# Point mutations in a nanobody modeled against a HicA-like toxin

The target is the HicA-like toxin of a bacterial HicAB toxin-antitoxin system.

Target sequence: MTIGANSDTMRHEQKIIEQMRGEPANVRFNDLFKVCETYFGTARQSGSSHAVFKMPWPGDPRVNIQNDHGKAKVYQVRQVLEAIDKLKERQS

Starting nanobody (VHH), numbered sequentially along the chain: QLQLVESGGGLVQAGGSMRLSCAASGSIALLLMGWHRQAPGKQRELVAAIARDVTLYDDSVKGRFTISRDNTKNTVYLQMNSLKVEDTAVYYCAKGLDWLGEGDYWGQGTQVTVSS

A model of the two together, with the target as the first chain:
């Protein structure tokens, strides 16, 4: 059993979420990718420059994220947050 | 490779309750995890899924079933209340690929039988 491994991973992801809400312009692409995998599952298309995630609501909607010199695009950070919020509204 | 082992199934009377457990061989904290079931002669269907603090339920089980997890034990649970005969199925724990019911790693399943 690795001491604190799950706890540290959860804290790191929580800090990324807080950064997405408060400082979206500073969010790193790789951090956004990890958040997306956590909430949306496996990317349908991914590489060093972009990733695509499918959403479960009608119309086959997708969330795209792009790597902009190591950072995420602000509007995509906001789209990811909106998708997470929509998932929570559907199920809580 | 993630290994998943379900437990907690068995025979229960209609109206009863049962809790299934899914022990994972590694961390599930950042994974989309789900419970699926396959009734005799039917296709396997997603029953409930969880990712972080978000849950999703099939309409047939909403209000009766609760998915939860304990990340310190790498275990996913399915609390099943107000059980009906139509809930009879083999229940599978899975690491999901999406919220649409596709799975990546699967357990061997645990039988739940609800008698009238």
């Amino acid at each position: 059993m690795t001491i604190g491994a799950n706890s540290d991973t959860m804290r790191h992801e929580q800090k990324i979420i807080e950064q997405m809400r408060g400082e979206p312009a500073n969010v790193r692409f790789n951090d956004l990718f990890k958040v997306c995998e956590t909430y949306f599952g496996t990317a349908r298309q991914s590489g060093s420059s972009h990733a695509v995630f499918k959403m479960p609501w009608p119309g086959d909607p997708r969330v795209n994220i792009q790597n902009d010199h190591g950072k995420a695009k602000v509007y995509q950070v906001r789209q990811v947050l909106e998708a997470i919020d929509k998932l929570k509204e559907r199920q809580s | 490779q993630l290994q998943l082992v379900e437990s907690g199934g068995g025979l229960v009377q209609a109206g009863g309750s049962m809790r299934l457990s899914c022990a994972a061989s590694g961390s599930i904290a950042l994974l989309l995890m789900g419970w699926h079931r396959q009734a005799p002669g039917k296709q396997r269907e997603l029953v409930a899924a969880i990712a972080r603090d978000v849950t999703l339920y099939d309409d047939s089980v909403k209000g009766r079933f609760t998915i939860s997890r304990d990340n310190t034990k790498n275990t996913v649970y399915l609390q099943m209340n107000s059980l009906k005969v139509e809930d009879t199925a083999v229940y599978y724990c899975a690491k999901g690929l999406d919220w649409l019911g596709e799975g990546d790693y699967w357990g061997q399943g645990t039988q739940v039988t609800v008698s009238s």

All structures here are computed, so every effect on binding is a prediction rather than a measurement.

## Trial 1: Arg52Pro

Arg52Pro, in CDR2, scores below the starting design, which remains the incumbent. The arginine forms a salt bridge with target Glu13 and rests against Thr38 and Tyr39. The proline variant cannot be placed reliably on the target, possibly because its ring restricts the loop backbone and removes an amide hydrogen.

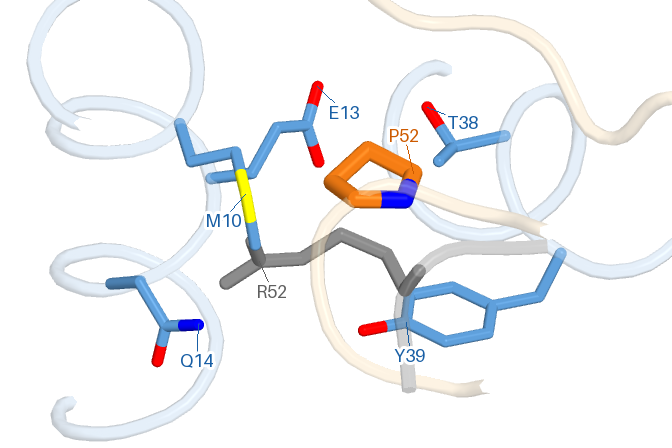
Arg52Pro, with the old side chain in gray, the new one in orange, and target Met10, Glu13, Gln14, Thr38 and Tyr39 in blue. Throughout, dashed lines are the polar contacts of just the one model drawn; some don't hold up in repeat predictions, and the text doesn't count them.

## Trial 2: Leu30Thr

Leu30Thr, in CDR1, leaves predicted affinity essentially unchanged and is not kept. Leucine reaches target Thr9 and Thr38, whereas the shorter threonine meets only Thr9. The contact with Thr38 therefore seems to contribute little.

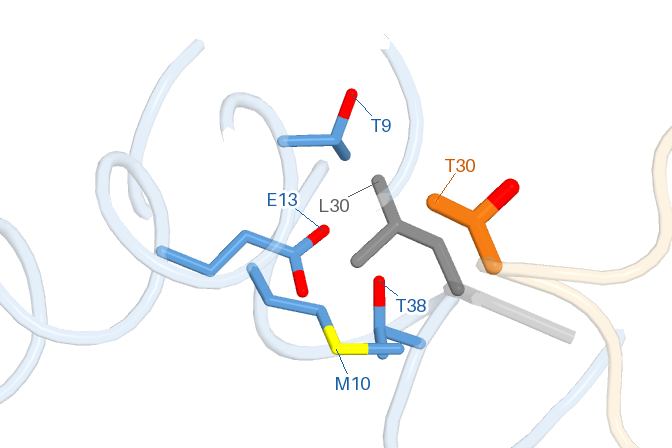
Leu30Thr beside target Thr9, Met10, Glu13 and Thr38.

## Trial 3: Val54Ile

Val54Ile, in CDR2, is predicted to improve binding, and the variant becomes the incumbent. Both side chains sit against Tyr39, Leu87 and Lys88 on the target's helices. The aromatic ring, the leucine and the lysine's aliphatic stem offer a largely nonpolar surface, which the extra carbon of isoleucine may cover more fully.

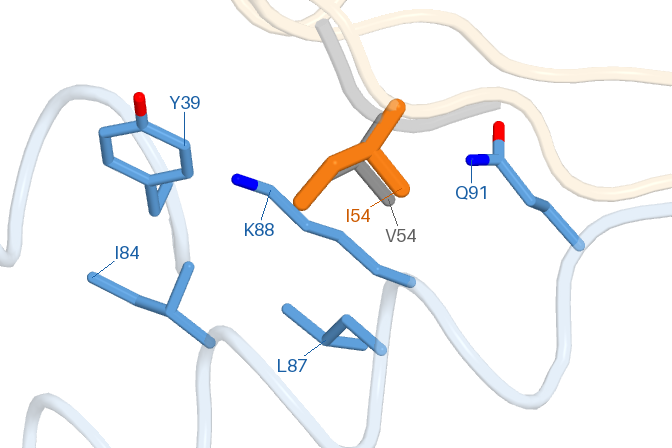
Val54Ile among target Tyr39, Ile84, Leu87, Lys88 and Gln91.

## Trial 4: Thr55Ala

The predicted effect of Thr55Ala is positive, and it joins Val54Ile in the incumbent. This CDR2 residue hydrogen-bonds to target Gln91 through its backbone, so the bond survives the loss of the hydroxyl. The contacts do not explain the gain, though a small side chain may suit the loop's conformation better.

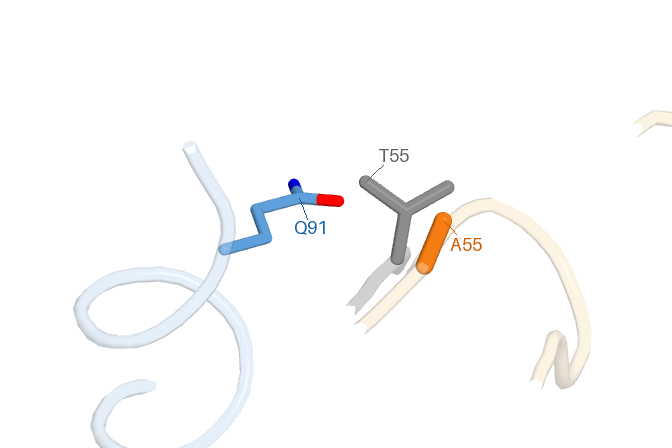
Thr55Ala next to target Gln91.

## Trial 5: Ser27Ile

Ser27Ile, in CDR1, scores about level with the incumbent, and serine stays. A hydrogen bond to target Asn6 gives way to van der Waals contact with the same residue. The two interactions may be of similar worth, or neither may matter much.

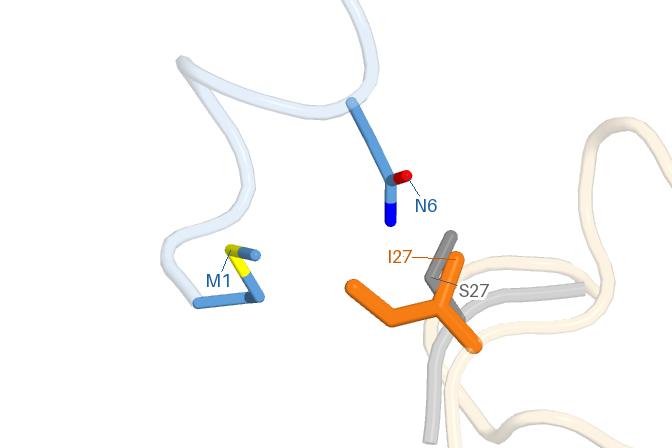
Ser27Ile with target Met1 and Asn6.

## Trial 6: Ala51Ile

Predicted affinity falls sharply with Ala51Ile, and the mutation is dropped. The methyl group of this CDR2 alanine lies against target Tyr39, while the isoleucine variant has no dependable binding orientation. A bulky, branched side chain probably lacks room here.

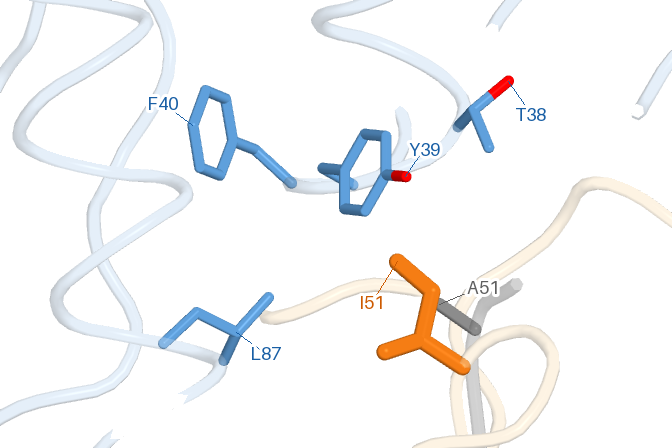
Ala51Ile near target Thr38, Tyr39, Phe40 and Leu87.

## Trial 7: Leu100Ile

Leu100Ile, in CDR3, is predicted to impair binding, so leucine is retained. Both isomers contact target Lys54 and Pro56, and no lost partner accounts for the decline. Moving the branch closer to the backbone may worsen the fit against these residues or strain the loop.

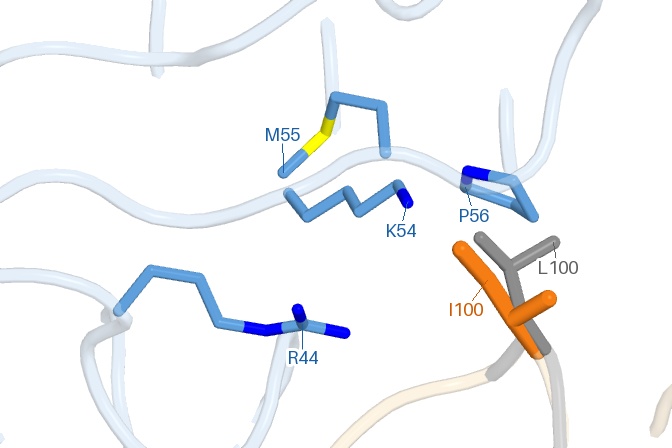
Leu100Ile alongside target Arg44, Lys54, Met55 and Pro56.

## Trial 8: Asp53Asn

Asp53Asn, in CDR2, scores far below the incumbent and is discarded. The aspartate only grazes target Tyr39, Lys88 and Gln91 in the incumbent's model, although it forms a salt bridge with Lys88 in the starting design. With asparagine, the binder's placement becomes uncertain. Because the amide is similar in size but neutral, the charge may matter more than those slight contacts suggest.

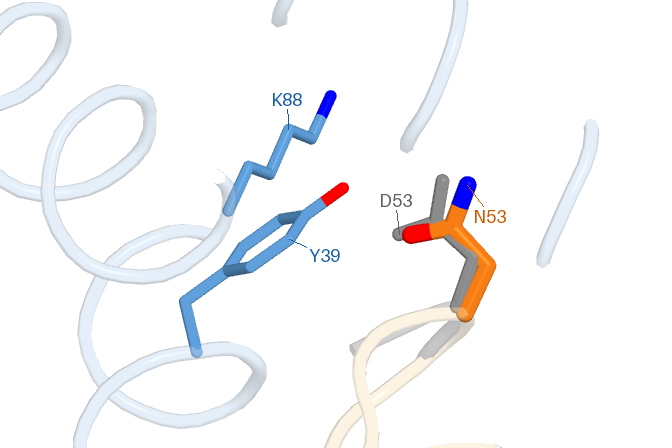
Asp53Asn, with the variant overlaid on the incumbent's pose, near target Tyr39 and Lys88.

## Trial 9: Arg52Ala

Predicted affinity rises with Arg52Ala, which is carried forward with Val54Ile+Thr55Ala. Alanine keeps the arginine's contacts with target Met10 and Tyr39 but gives up Thr38 and the salt bridge to Glu13. Elsewhere, binder Ser27 and the backbone of framework Asn71 lose their hydrogen bonds to target Asn6, and binder Leu30 leaves target Thr38.

These losses do not explain an improvement. One possibility is that confining and desolvating the long, charged arginine costs more than its salt bridge returns. Alanine would avoid that cost without constraining the backbone as proline does.

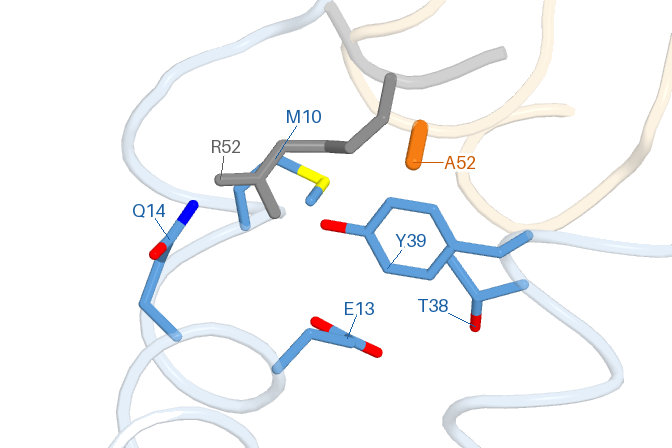
Arg52Ala with target Met10, Glu13, Gln14, Thr38 and Tyr39.

## Trial 10: Leu56Ala

Leu56Ala, in CDR2, has a strongly negative predicted effect, and the incumbent stands. Leucine lies along target Arg90 and Gln91, whereas alanine makes no lasting contact and the binder shifts position. The leucine probably braces the loop against the aliphatic portions of these helical residues.

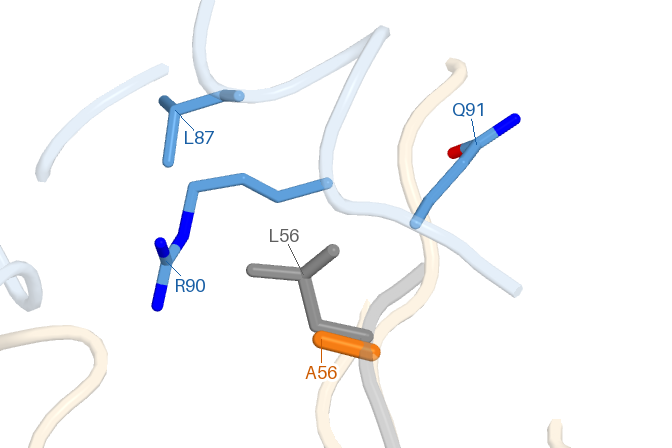
Leu56Ala beside target Leu87, Arg90 and Gln91.

## Trial 11: Leu56Ile

Leu56Ile scores below the incumbent and is not adopted. In place of leucine's packing against target Arg90 and Gln91, isoleucine merely brushes these residues and Leu87. The penalty is smaller than with alanine, suggesting that nonpolar bulk helps but that leucine's shape is needed for close contact.

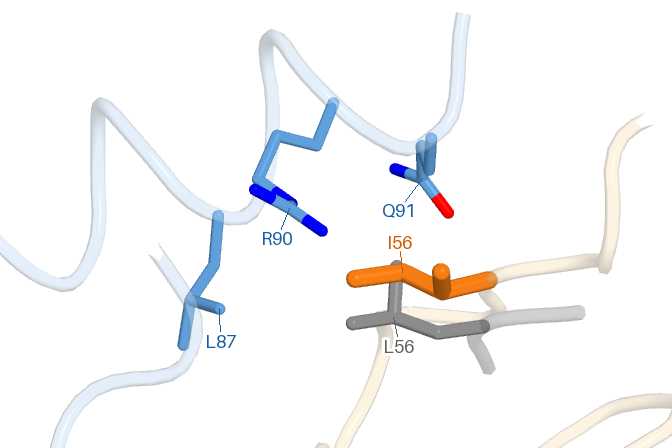
Leu56Ile near target Leu87, Arg90 and Gln91.

## Trial 12: Ile54Val

The reversion Ile54Val has a roughly neutral predicted effect, so isoleucine stays. Either residue contacts target Tyr39, Leu87 and Lys88. The advantage of isoleucine in trial 3 does not recur now that binder position 52 is alanine, so the value of the extra carbon may depend on its neighbors.

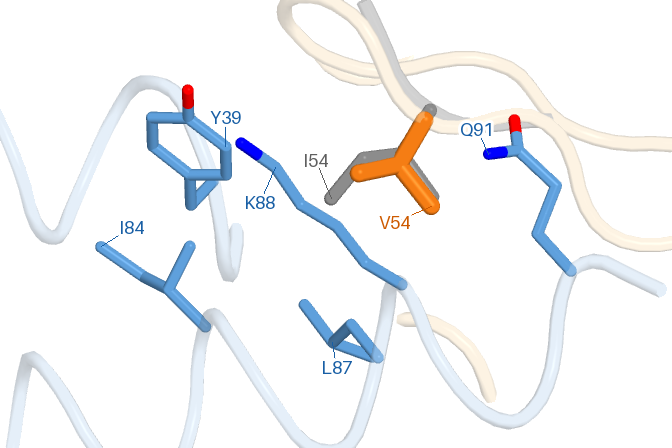
Ile54Val among target Tyr39, Ile84, Leu87, Lys88 and Gln91.

## Trial 13: Ala29Leu

Predicted affinity holds about steady with Ala29Leu, in CDR1, and the incumbent is unchanged. Alanine scarcely reaches target Thr9, while leucine settles against Thr9 and Met10. Binder Asn71, however, loses its packing with target Asn6, which may offset the added contact.

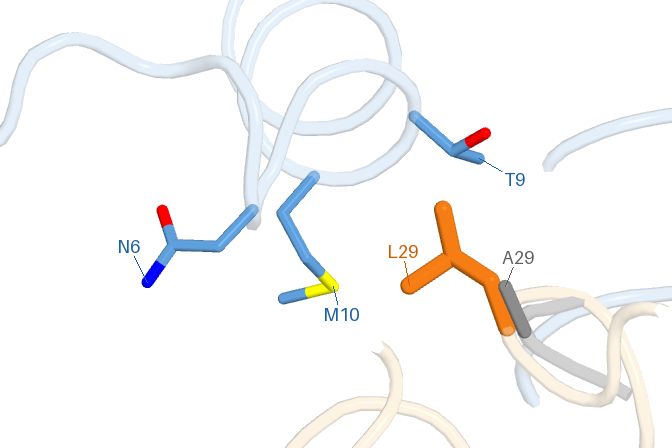
Ala29Leu with target Asn6, Thr9 and Met10.

## Trial 14: Asp53Val

Asp53Val is predicted to impair binding severely and is rejected. In the current incumbent, the aspartate forms a salt bridge with target Lys88. Valine cannot pair with that charge, and its complex is not modeled with confidence. Together with the asparagine result, this points to a need for the carboxylate.

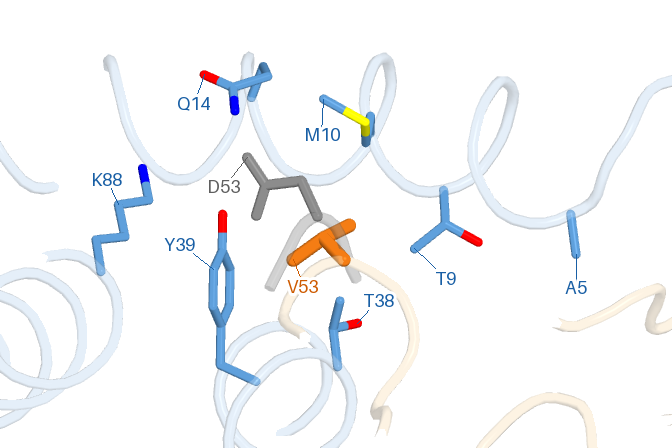
Asp53Val with target residues including Thr9, Met10, Thr38, Tyr39 and Lys88.

## Trial 15: Ala51Gln

Ala51Gln scores far below the incumbent, and alanine is kept. The alanine fits against target Tyr39, but glutamine leaves the binding mode unresolved. A flexible polar residue thus fares much like nonpolar isoleucine, which suggests that size is the main constraint.

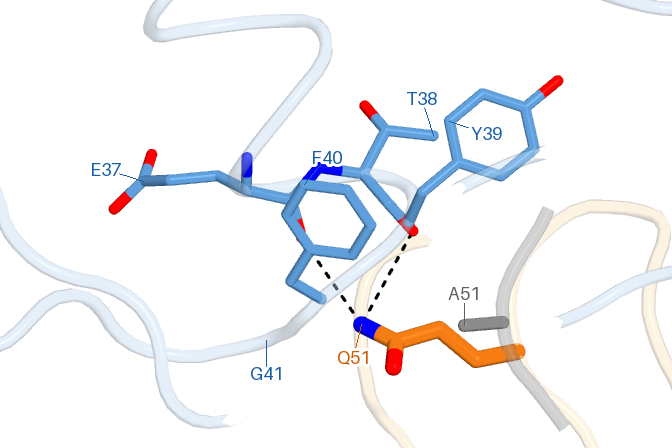
Ala51Gln beside the target segment from Glu37 to Gly41.

## Trial 16: Ala55Leu

The predicted effect of Ala55Leu is negative, and it is not carried forward. The backbone hydrogen bond to target Gln91 persists, but binder Ala51 separates from target Tyr39, and binder Leu56 from target Arg90 and Gln91. The larger side chain appears to unseat its CDR2 neighbors, consistent with alanine also scoring above threonine.

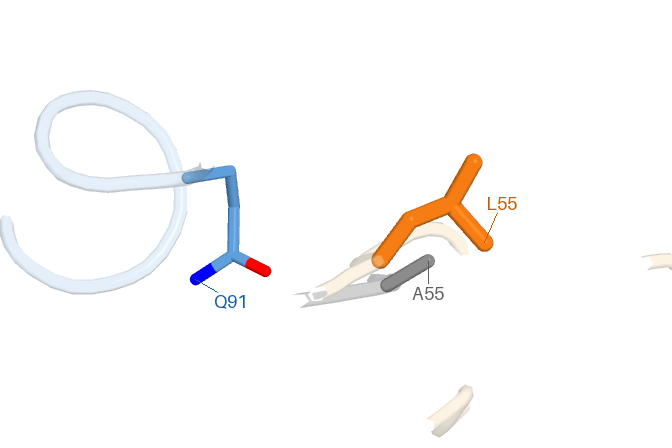
Ala55Leu next to target Gln91.

## Trial 17: Gly96Pro

With Gly96Pro, in CDR3, predicted affinity falls steeply, and glycine is retained. Glycine makes marginal contact with target Thr42, and proline has no consistent partner. Binder Lys95 loses its hydrogen bond to target Thr42, while binder Leu32 and Ala51 part from target Gly41 and Tyr39, respectively. New contacts from binder Leu30 to target Met10, Glu13 and Thr38 do not compensate. Proline probably forces a backbone change that spreads across the interface.

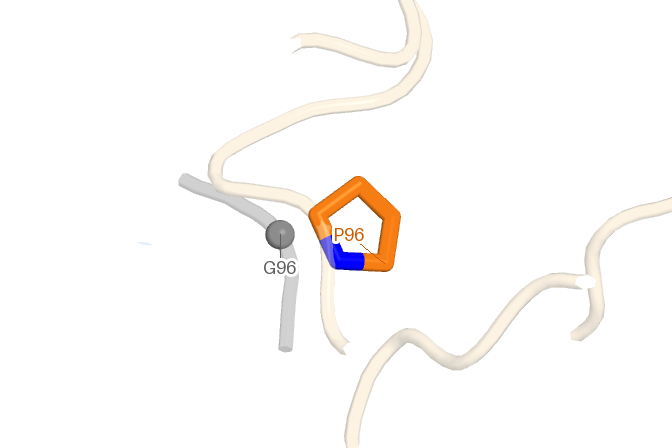
Gly96Pro, with no target residue close enough to be drawn.

## Final design and predicted preferences

The best design is Arg52Ala+Val54Ile+Thr55Ala. It scores far above the starting nanobody, and its interface is predicted with confidence.

Final sequence: QLQLVESGGGLVQAGGSMRLSCAASGSIALLLMGWHRQAPGKQRELVAAIAADIALYDDSVKGRFTISRDNTKNTVYLQMNSLKVEDTAVYYCAKGLDWLGEGDYWGQGTQVTVSS

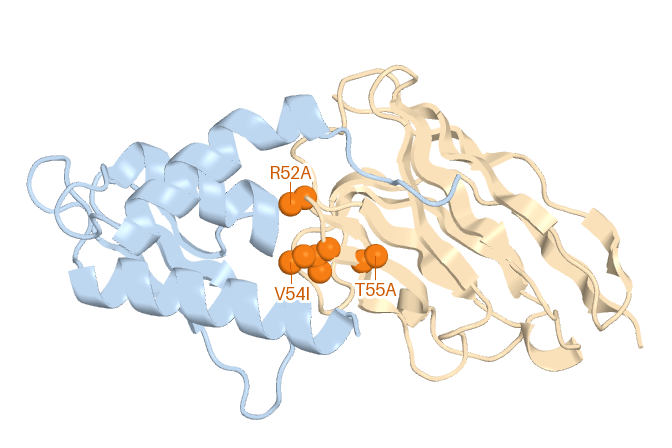
The whole final complex, with the target in pale blue, the binder in pale orange and the side chains of Arg52Ala+Val54Ile+Thr55Ala as orange spheres.

The predictions favor a CDR2 that fits closely against target Tyr39 and the helical stretch from Leu87 to Gln91. Among the residues tried, alanine is preferred at binder positions 51, 52 and 55. Position 53 favors aspartate opposite target Lys88, position 54 takes a branched nonpolar residue (isoleucine or, in the final background, valine), and position 56 favors leucine against target Arg90 and Gln91.

In CDR3, the predictions prefer glycine to proline at 96 and leucine to isoleucine at 100. The rest of this loop's contribution is inferred from the model alone, since those positions are not mutated. Binder Lys95 and the Leu97 backbone hydrogen-bond to target Thr42, and binder Asp98 pairs with target Arg44. Binder Trp99 hydrogen-bonds to the backbone of target Tyr39 while lying against Pro56 and Leu87.

CDR1 positions 27, 29 and 30 tolerate the mutations tried without gaining from them. The predictions disfavor bulk at 51 or 55, loss of the charge at 53, a shorter side chain at 56, β-branching at 56 or 100, and proline at 52 or 96.